Side-chain replacements in a nanobody against a DUF1801 domain protein

The target is a DUF1801 domain-containing protein from Actinomycetes.

Target sequence: MAPQFATIDDYIASYPDDVQSILEEVRRTIRSAVPAPGETISYAMPTITLDGKPLVYFAAWKQHIGLYPIPRADEATERDLAPYRSTKDTVKLPFDKPIPYDLVKRLAELLVTKRAENAD

Starting nanobody, numbered sequentially along the chain: QVQLVESGGGLVQAGGSLRLSCAASGFTFSSEQMAWYRQAPGKEREWVAAIDPSTGRTRYADSVKGRFTISRDNAKNTVYLQMNSLKPEDTAVYYCNVLVMRNDGPGQPYWGQGTQVTVSA

Every structure here, and every gain, loss or neutral effect, is computed rather than measured.

What happens with alanine in place of Gly105, in the nanobody's CDR3?

Result: The modelled interaction gets much weaker. Gly105 only grazes target Trp61, yet with alanine the complex has no reliable placement. The loop may depend on backbone angles that come most easily to glycine. The starting design remains the current lead.

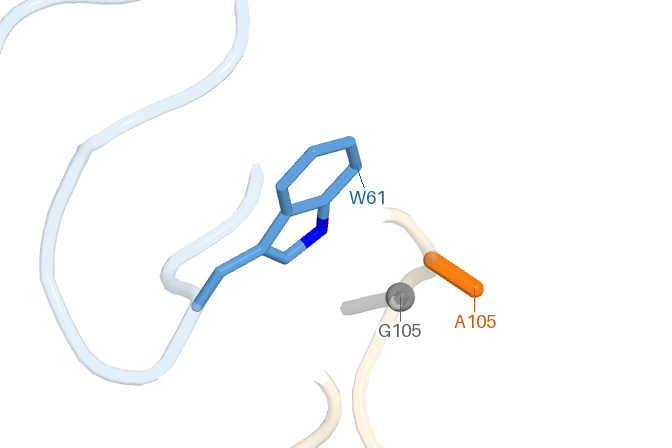
Alanine in place of Gly105 near target Trp61, with the old side chain gray, the new one orange and target residues blue. Here and below, any dashes link polar atoms that lie close in one sampled model; the text follows the consensus of the predictions, so the two can differ.

How does threonine in place of Asn103, also in CDR3, fare?

Result: This is a better predicted binder and becomes the current lead. Both residues rest against target Lys62, so the contacts do not explain the gain. Threonine's branched side chain may steady the loop.

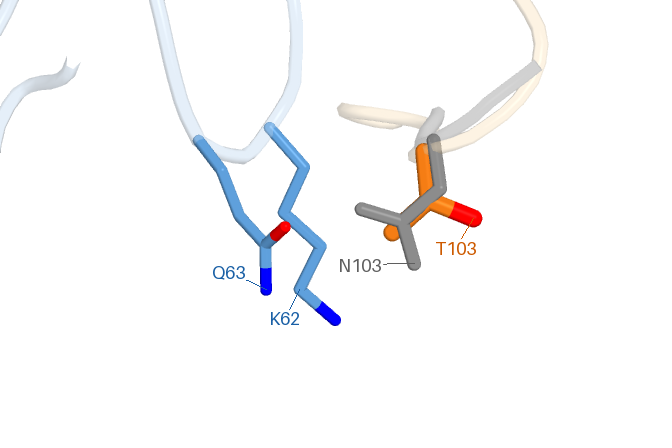
Threonine in place of Asn103, with target Lys62 and Gln63.

What does glutamate in place of CDR3's Asp104 do?

Result: It makes a much poorer predicted binder and is dropped. Asp104 only brushes target Trp61, and with glutamate the binding position becomes uncertain. The charge is unchanged, and so faint a contact leaves the loss unexplained.

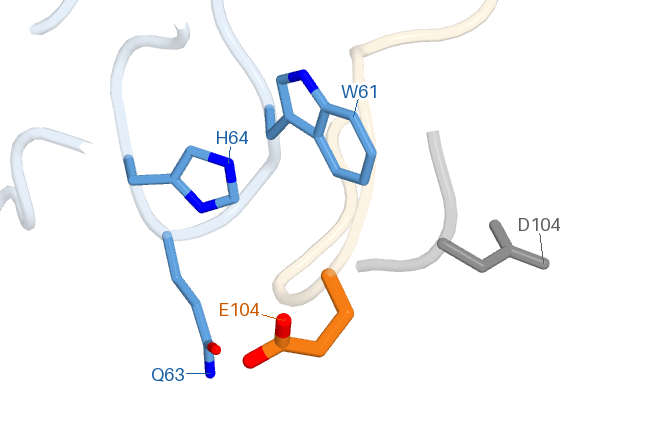
Glutamate in place of Asp104, laid onto the earlier design's pose, with target Trp61, Gln63 and His64.

With Thr103 now present, what comes of alanine in place of the nanobody's Gly105?

Result: Again the modelled interaction gets much weaker. Glycine's light touch on target Trp61 gives way to an unsettled complex, so Thr103 does not make this replacement tolerable. Glycine stays.

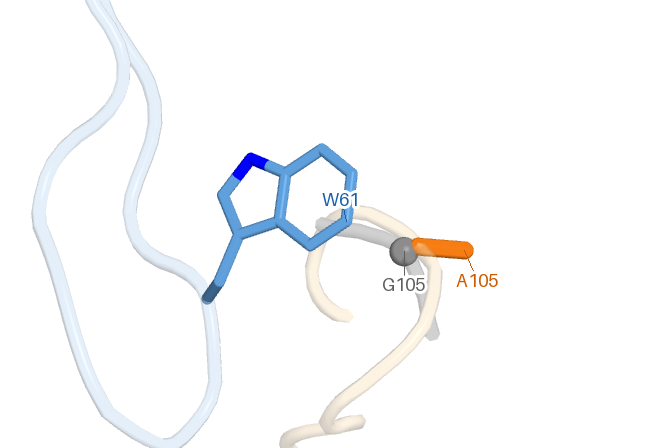
Alanine in place of Gly105, beside target Trp61.

What about glutamate in place of Asp52 in CDR2, together with aspartate in place of Gly107 in CDR3?

Result: The pair gives a much poorer predicted binder and is discarded. Asp52 lies against target Asp17 and hydrogen-bonds to its backbone despite their like charges, while Gly107 bonds backbone to backbone with Ala60 in a target strand. The variant has no dependable pose. A longer acid could upset the first contact and a new side chain could crowd the second, but this step cannot separate them.

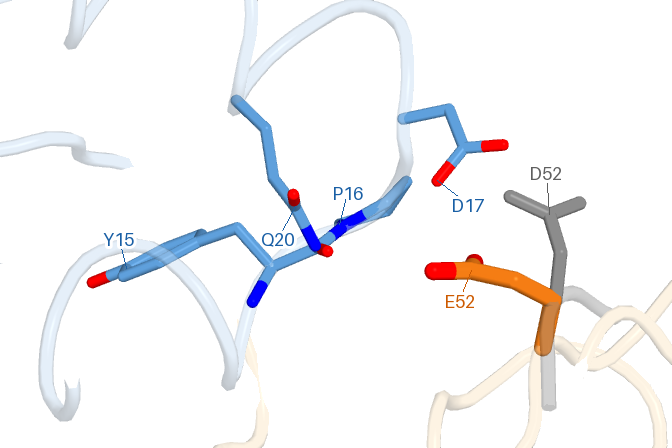
Glutamate in place of Asp52, with target Tyr15, Pro16, Asp17 and Gln20.

What follows from tryptophan in place of Leu99, at the base of CDR3?

Result: The modelled interaction becomes much weaker, so leucine stays. Leu99 fits against target Phe5, Ser14 and Tyr15, whereas the tryptophan variant cannot be placed with confidence. Aromatic neighbours can suit tryptophan, but its double ring is probably too large for this space.

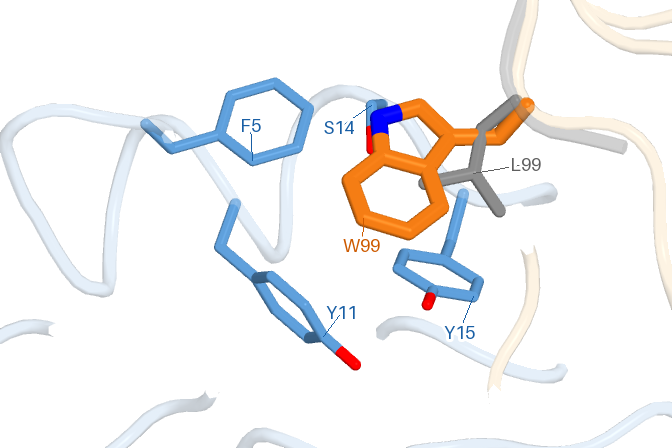
Tryptophan in place of Leu99, laid onto the earlier design's pose, with target Phe5, Tyr11, Ser14 and Tyr15.

How does the nanobody do with histidine in place of Asp52 and isoleucine in place of CDR3's Arg102?

Result: It is a much poorer predicted binder, and neither replacement is kept. In the current lead, Asp52 bonds to the backbone of target Asp17, and Arg102 pairs its backbone with that of target Lys62. The variant finds no trustworthy arrangement. Histidine removes a clash of like charges, but any benefit is hidden, and either replacement could cause the loss.

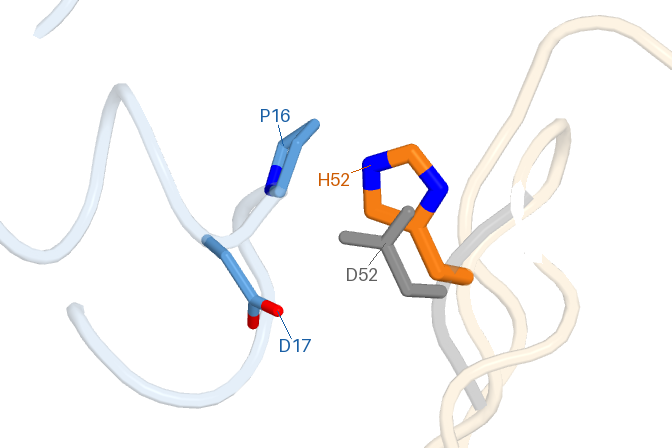
Histidine in place of Asp52, with target Pro16 and Asp17.

What is the effect of tyrosine in place of Arg57, in CDR2?

Result: The modelled interaction gets weaker, and arginine is retained. Arg57 forms a salt bridge with Asp17 on a target helix, and with tyrosine the pose is uncertain. A neutral ring cannot supply that charge pairing, which probably accounts for the decline.

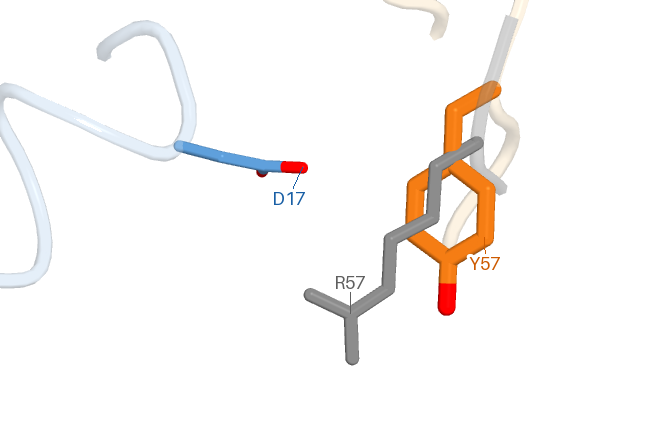
Tyrosine in place of Arg57, near target Asp17.

What does asparagine in place of Gln33, in CDR1, bring?

Result: The modelled interaction gets stronger, making this the current lead. Glutamine hydrogen-bonds to the backbone of target Ala13, Ser14 and Tyr15 and rests on Tyr15 and Pro16. Of those bonds, asparagine keeps only the one to Ser14, but it packs along Ser14, Tyr15 and Pro16. The shorter amide may fit more snugly where this target helix ends, outweighing the lost bonds.

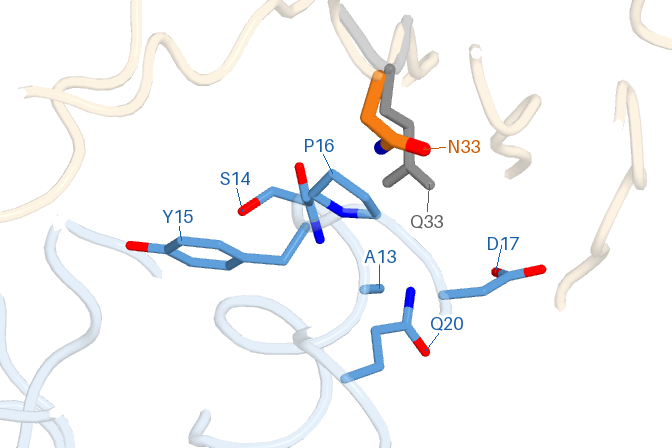
Asparagine in place of Gln33, with target Ala13 through Asp17 and Gln20.

How does valine in place of Pro106, in CDR3, turn out?

Result: A much poorer predicted binder emerges and is set aside. Pro106 sits on Ala59 and Trp61 of the target strand, while the valine variant has no convincing placement. Valine is similarly small and nonpolar, which suggests that proline's ring matters, by fixing the loop's bend or lying neatly against tryptophan.

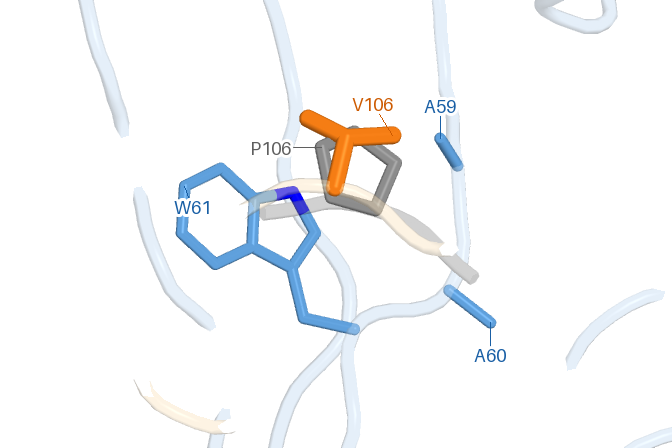
Valine in place of Pro106, with target Ala59, Ala60 and Trp61.

And isoleucine in place of Pro53, in CDR2?

Result: The modelled interaction gets much weaker, so proline stays. Pro53 just reaches target Pro16, and isoleucine makes no lasting contact. Elsewhere, nanobody Asp52 stops packing on target Asp17 and nanobody Leu99 leaves target Phe5. Framework Trp111 loses target Ala2 but gains a bond to the backbone of target Pro3. These scattered shifts suggest that proline helps set how the nanobody sits.

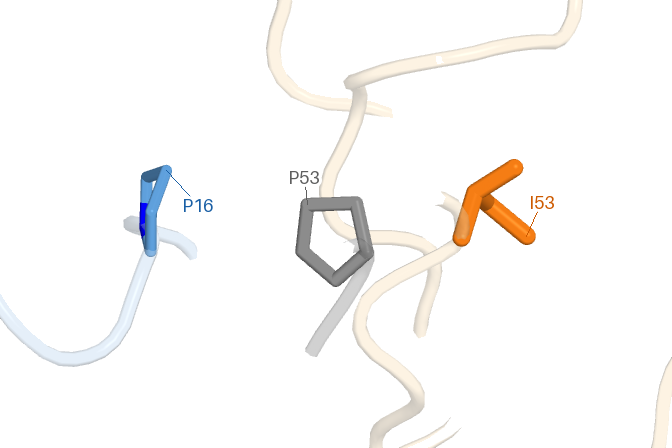
Isoleucine in place of Pro53, near target Pro16.

What happens with threonine in place of the nanobody's Arg102?

Result: The design is a much poorer predicted binder and is not kept. Arg102 bonds to target Lys62 through the backbone, which threonine could also do, yet the pose becomes unreliable. The contacts do not explain this, although a side chain that branches near the backbone may favor a different loop shape.

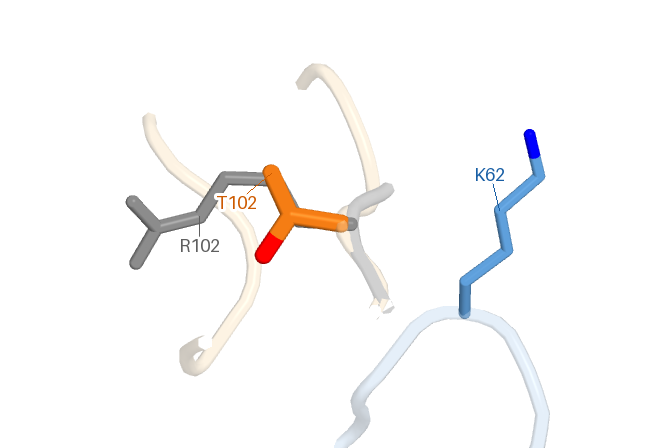
Threonine in place of Arg102, with target Lys62.

What comes of glycine in place of the nanobody's Thr103?

Result: The modelled interaction gets much weaker, and threonine stays. Its packing on target Lys62 dwindles to glancing contact with Trp61 and Lys62, although nanobody Trp111 gains a bond to the backbone of target Pro3. Removing the side chain probably costs both contact surface and loop stiffness.

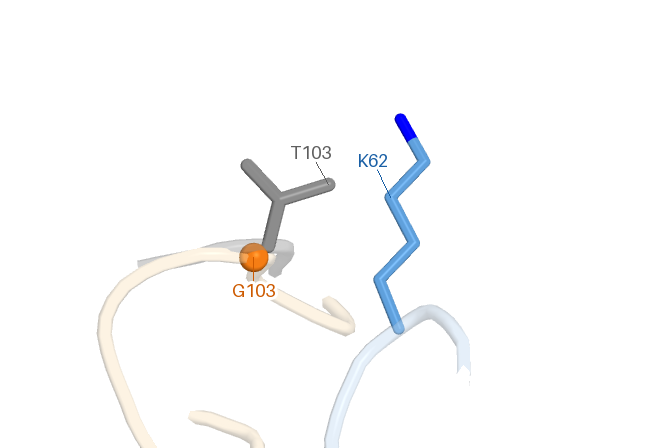
Glycine in place of Thr103, with target Lys62.

How does tryptophan in place of CDR1's Asn33 fare?

Result: It yields a much poorer predicted binder, so asparagine is retained. Asn33 bonds to the backbone of target Ser14 and nestles along Ser14, Tyr15 and Pro16. With tryptophan, no clear binding position emerges. A site that takes either amide, and prefers the shorter, likely lacks room for a bulky ring.

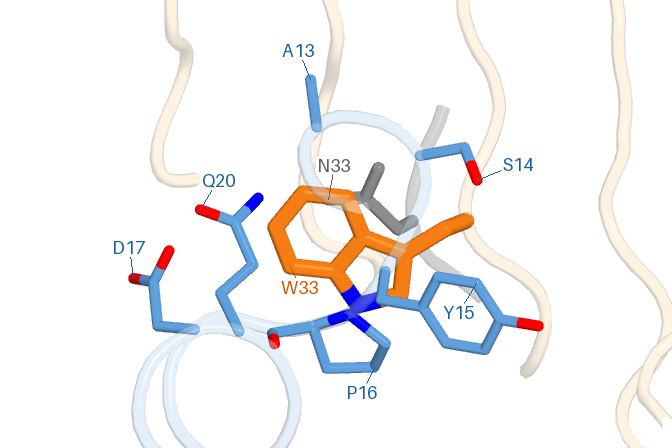
Tryptophan in place of Asn33, with target Ala13 through Asp17 and Gln20.

What about lysine in place of Ser54 in CDR2, along with threonine in place of Leu99 in CDR3?

Result: The modelled interaction gets much stronger, and this becomes the current lead. Ser54 has no stable contact, whereas lysine reaches target Asp18 to form a salt bridge. Threonine gives up leucine's contact with target Phe5 but still packs on Ser14 and Tyr15 and adds a hydrogen bond to Ser14. Nanobody Pro53 also settles onto target Pro16, while nanobody Trp111 leaves target Ala2. A positive charge beside an acid and a small hydroxyl beside a serine are both plausible gains, but neither is tested alone.

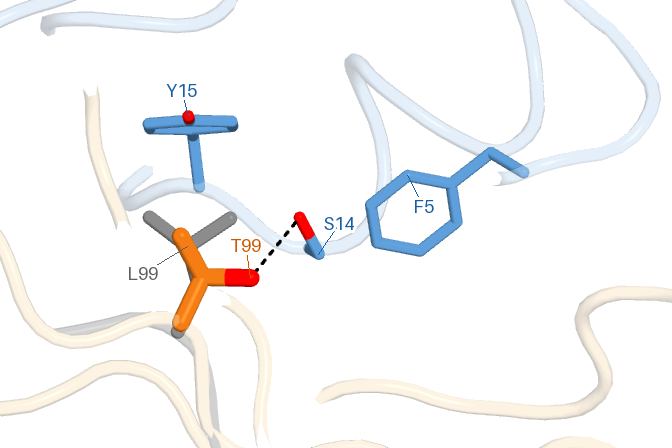
Threonine in place of Leu99, with target Phe5, Ser14 and Tyr15.

On this lead, what does glutamate in place of CDR3's Gly105 do?

Result: The modelled interaction gets weaker, and glycine stays. Both residues only skim target Trp61, and nanobody Trp111 regains target Ala2, so the contacts reveal no cause. With the alanine results, this suggests that the loop prefers no side chain here.

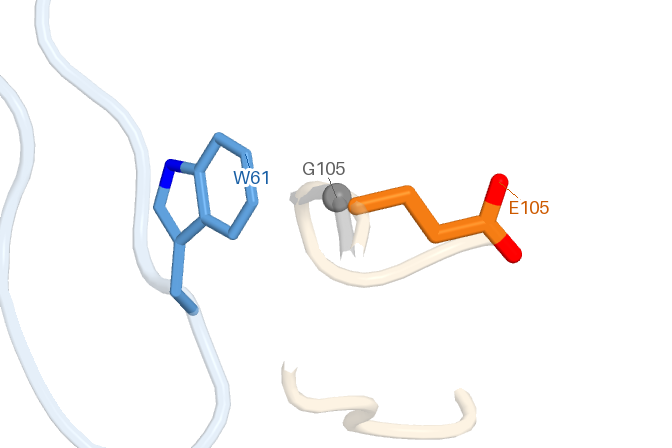
Glutamate in place of Gly105, beside target Trp61.

What is the effect of leucine in place of the nanobody's Asp104?

Result: The modelled interaction is about the same, and the current lead stands. Like aspartate, leucine hardly meets target Trp61, so the negative charge appears dispensable in this design. Glutamate's large loss came on an earlier lead, which makes the two replacements hard to compare.

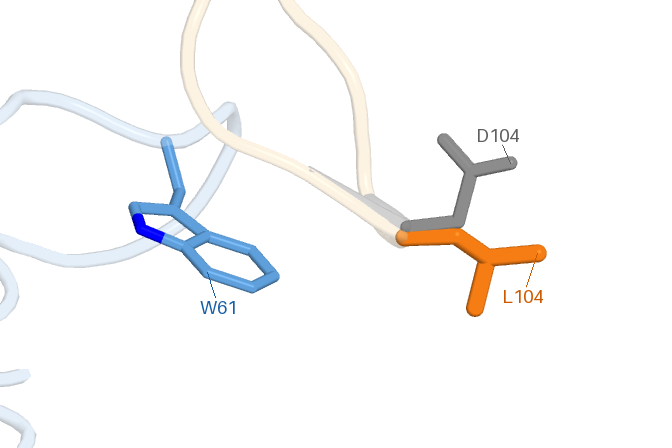
Leucine in place of Asp104, beside target Trp61.

How does the nanobody fare with tyrosine in place of Arg57 and isoleucine in place of Arg102?

Result: It is a much poorer predicted binder, and both arginines stay. The salt bridge to target Asp17 shrinks to a faint touch by tyrosine, while isoleucine preserves the backbone bond to target Lys62. The lost bridge is the visible change, and tyrosine alone hurt earlier, but isoleucine may contribute too.

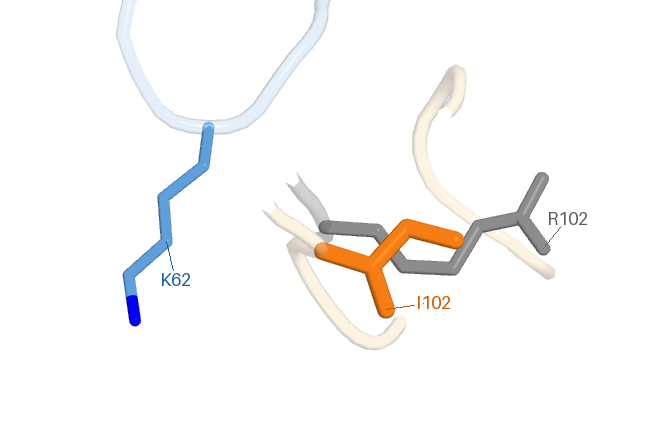
Isoleucine in place of Arg102, with target Lys62.

The best design overall carries Asn33, Lys54, Thr99 and Thr103. It is a much better predicted binder than the start, and its interface is modelled with confidence.

Its sequence: QVQLVESGGGLVQAGGSLRLSCAASGFTFSSENMAWYRQAPGKEREWVAAIDPKTGRTRYADSVKGRFTISRDNAKNTVYLQMNSLKPEDTAVYYCNVTVMRTDGPGQPYWGQGTQVTVSA

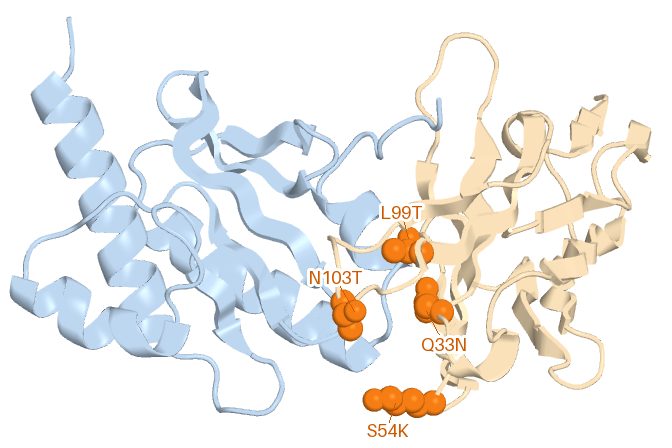
The whole final complex, with the target pale blue, the nanobody pale orange and the side chains that differ from the start as orange spheres.

For this target, the predictions favor compact polar side chains against its Ser14, Tyr15 and Pro16: asparagine at nanobody position 33 and threonine at 99. They favor positive charges toward the target's acidic helix, with nanobody Arg57 and Arg59 pairing with Asp17, and nanobody Lys54 with Asp18. The support for Lys54 and Thr99 is joint. Nanobody Pro53 is best kept against target Pro16, and nanobody Asp52, altered only in paired replacements, holds the backbone of target Asp17.

Along the target's Ala59 to Lys62, the predictions favor a CDR3 that keeps its shape, with backbone bonds from Arg102 and Gly107, packing from Thr103 and Pro106, and glycine at 105. Nanobody Met101 also packs on target Tyr15, Pro16, Val19 and Lys62, while nanobody Tyr37, Pro109 and Trp111 cover target Phe5 and nanobody Trp47 meets target Ala13, though no step varies these residues.

In the nanobody, the predictions argue against tryptophan at 33 or 99, losing the charge at 57, threonine at 102, glycine at 103, and replacing Pro53, Gly105 or Pro106. Position 104 accepts leucine without gain, but glutamate there is disfavored on the lead where it is tried.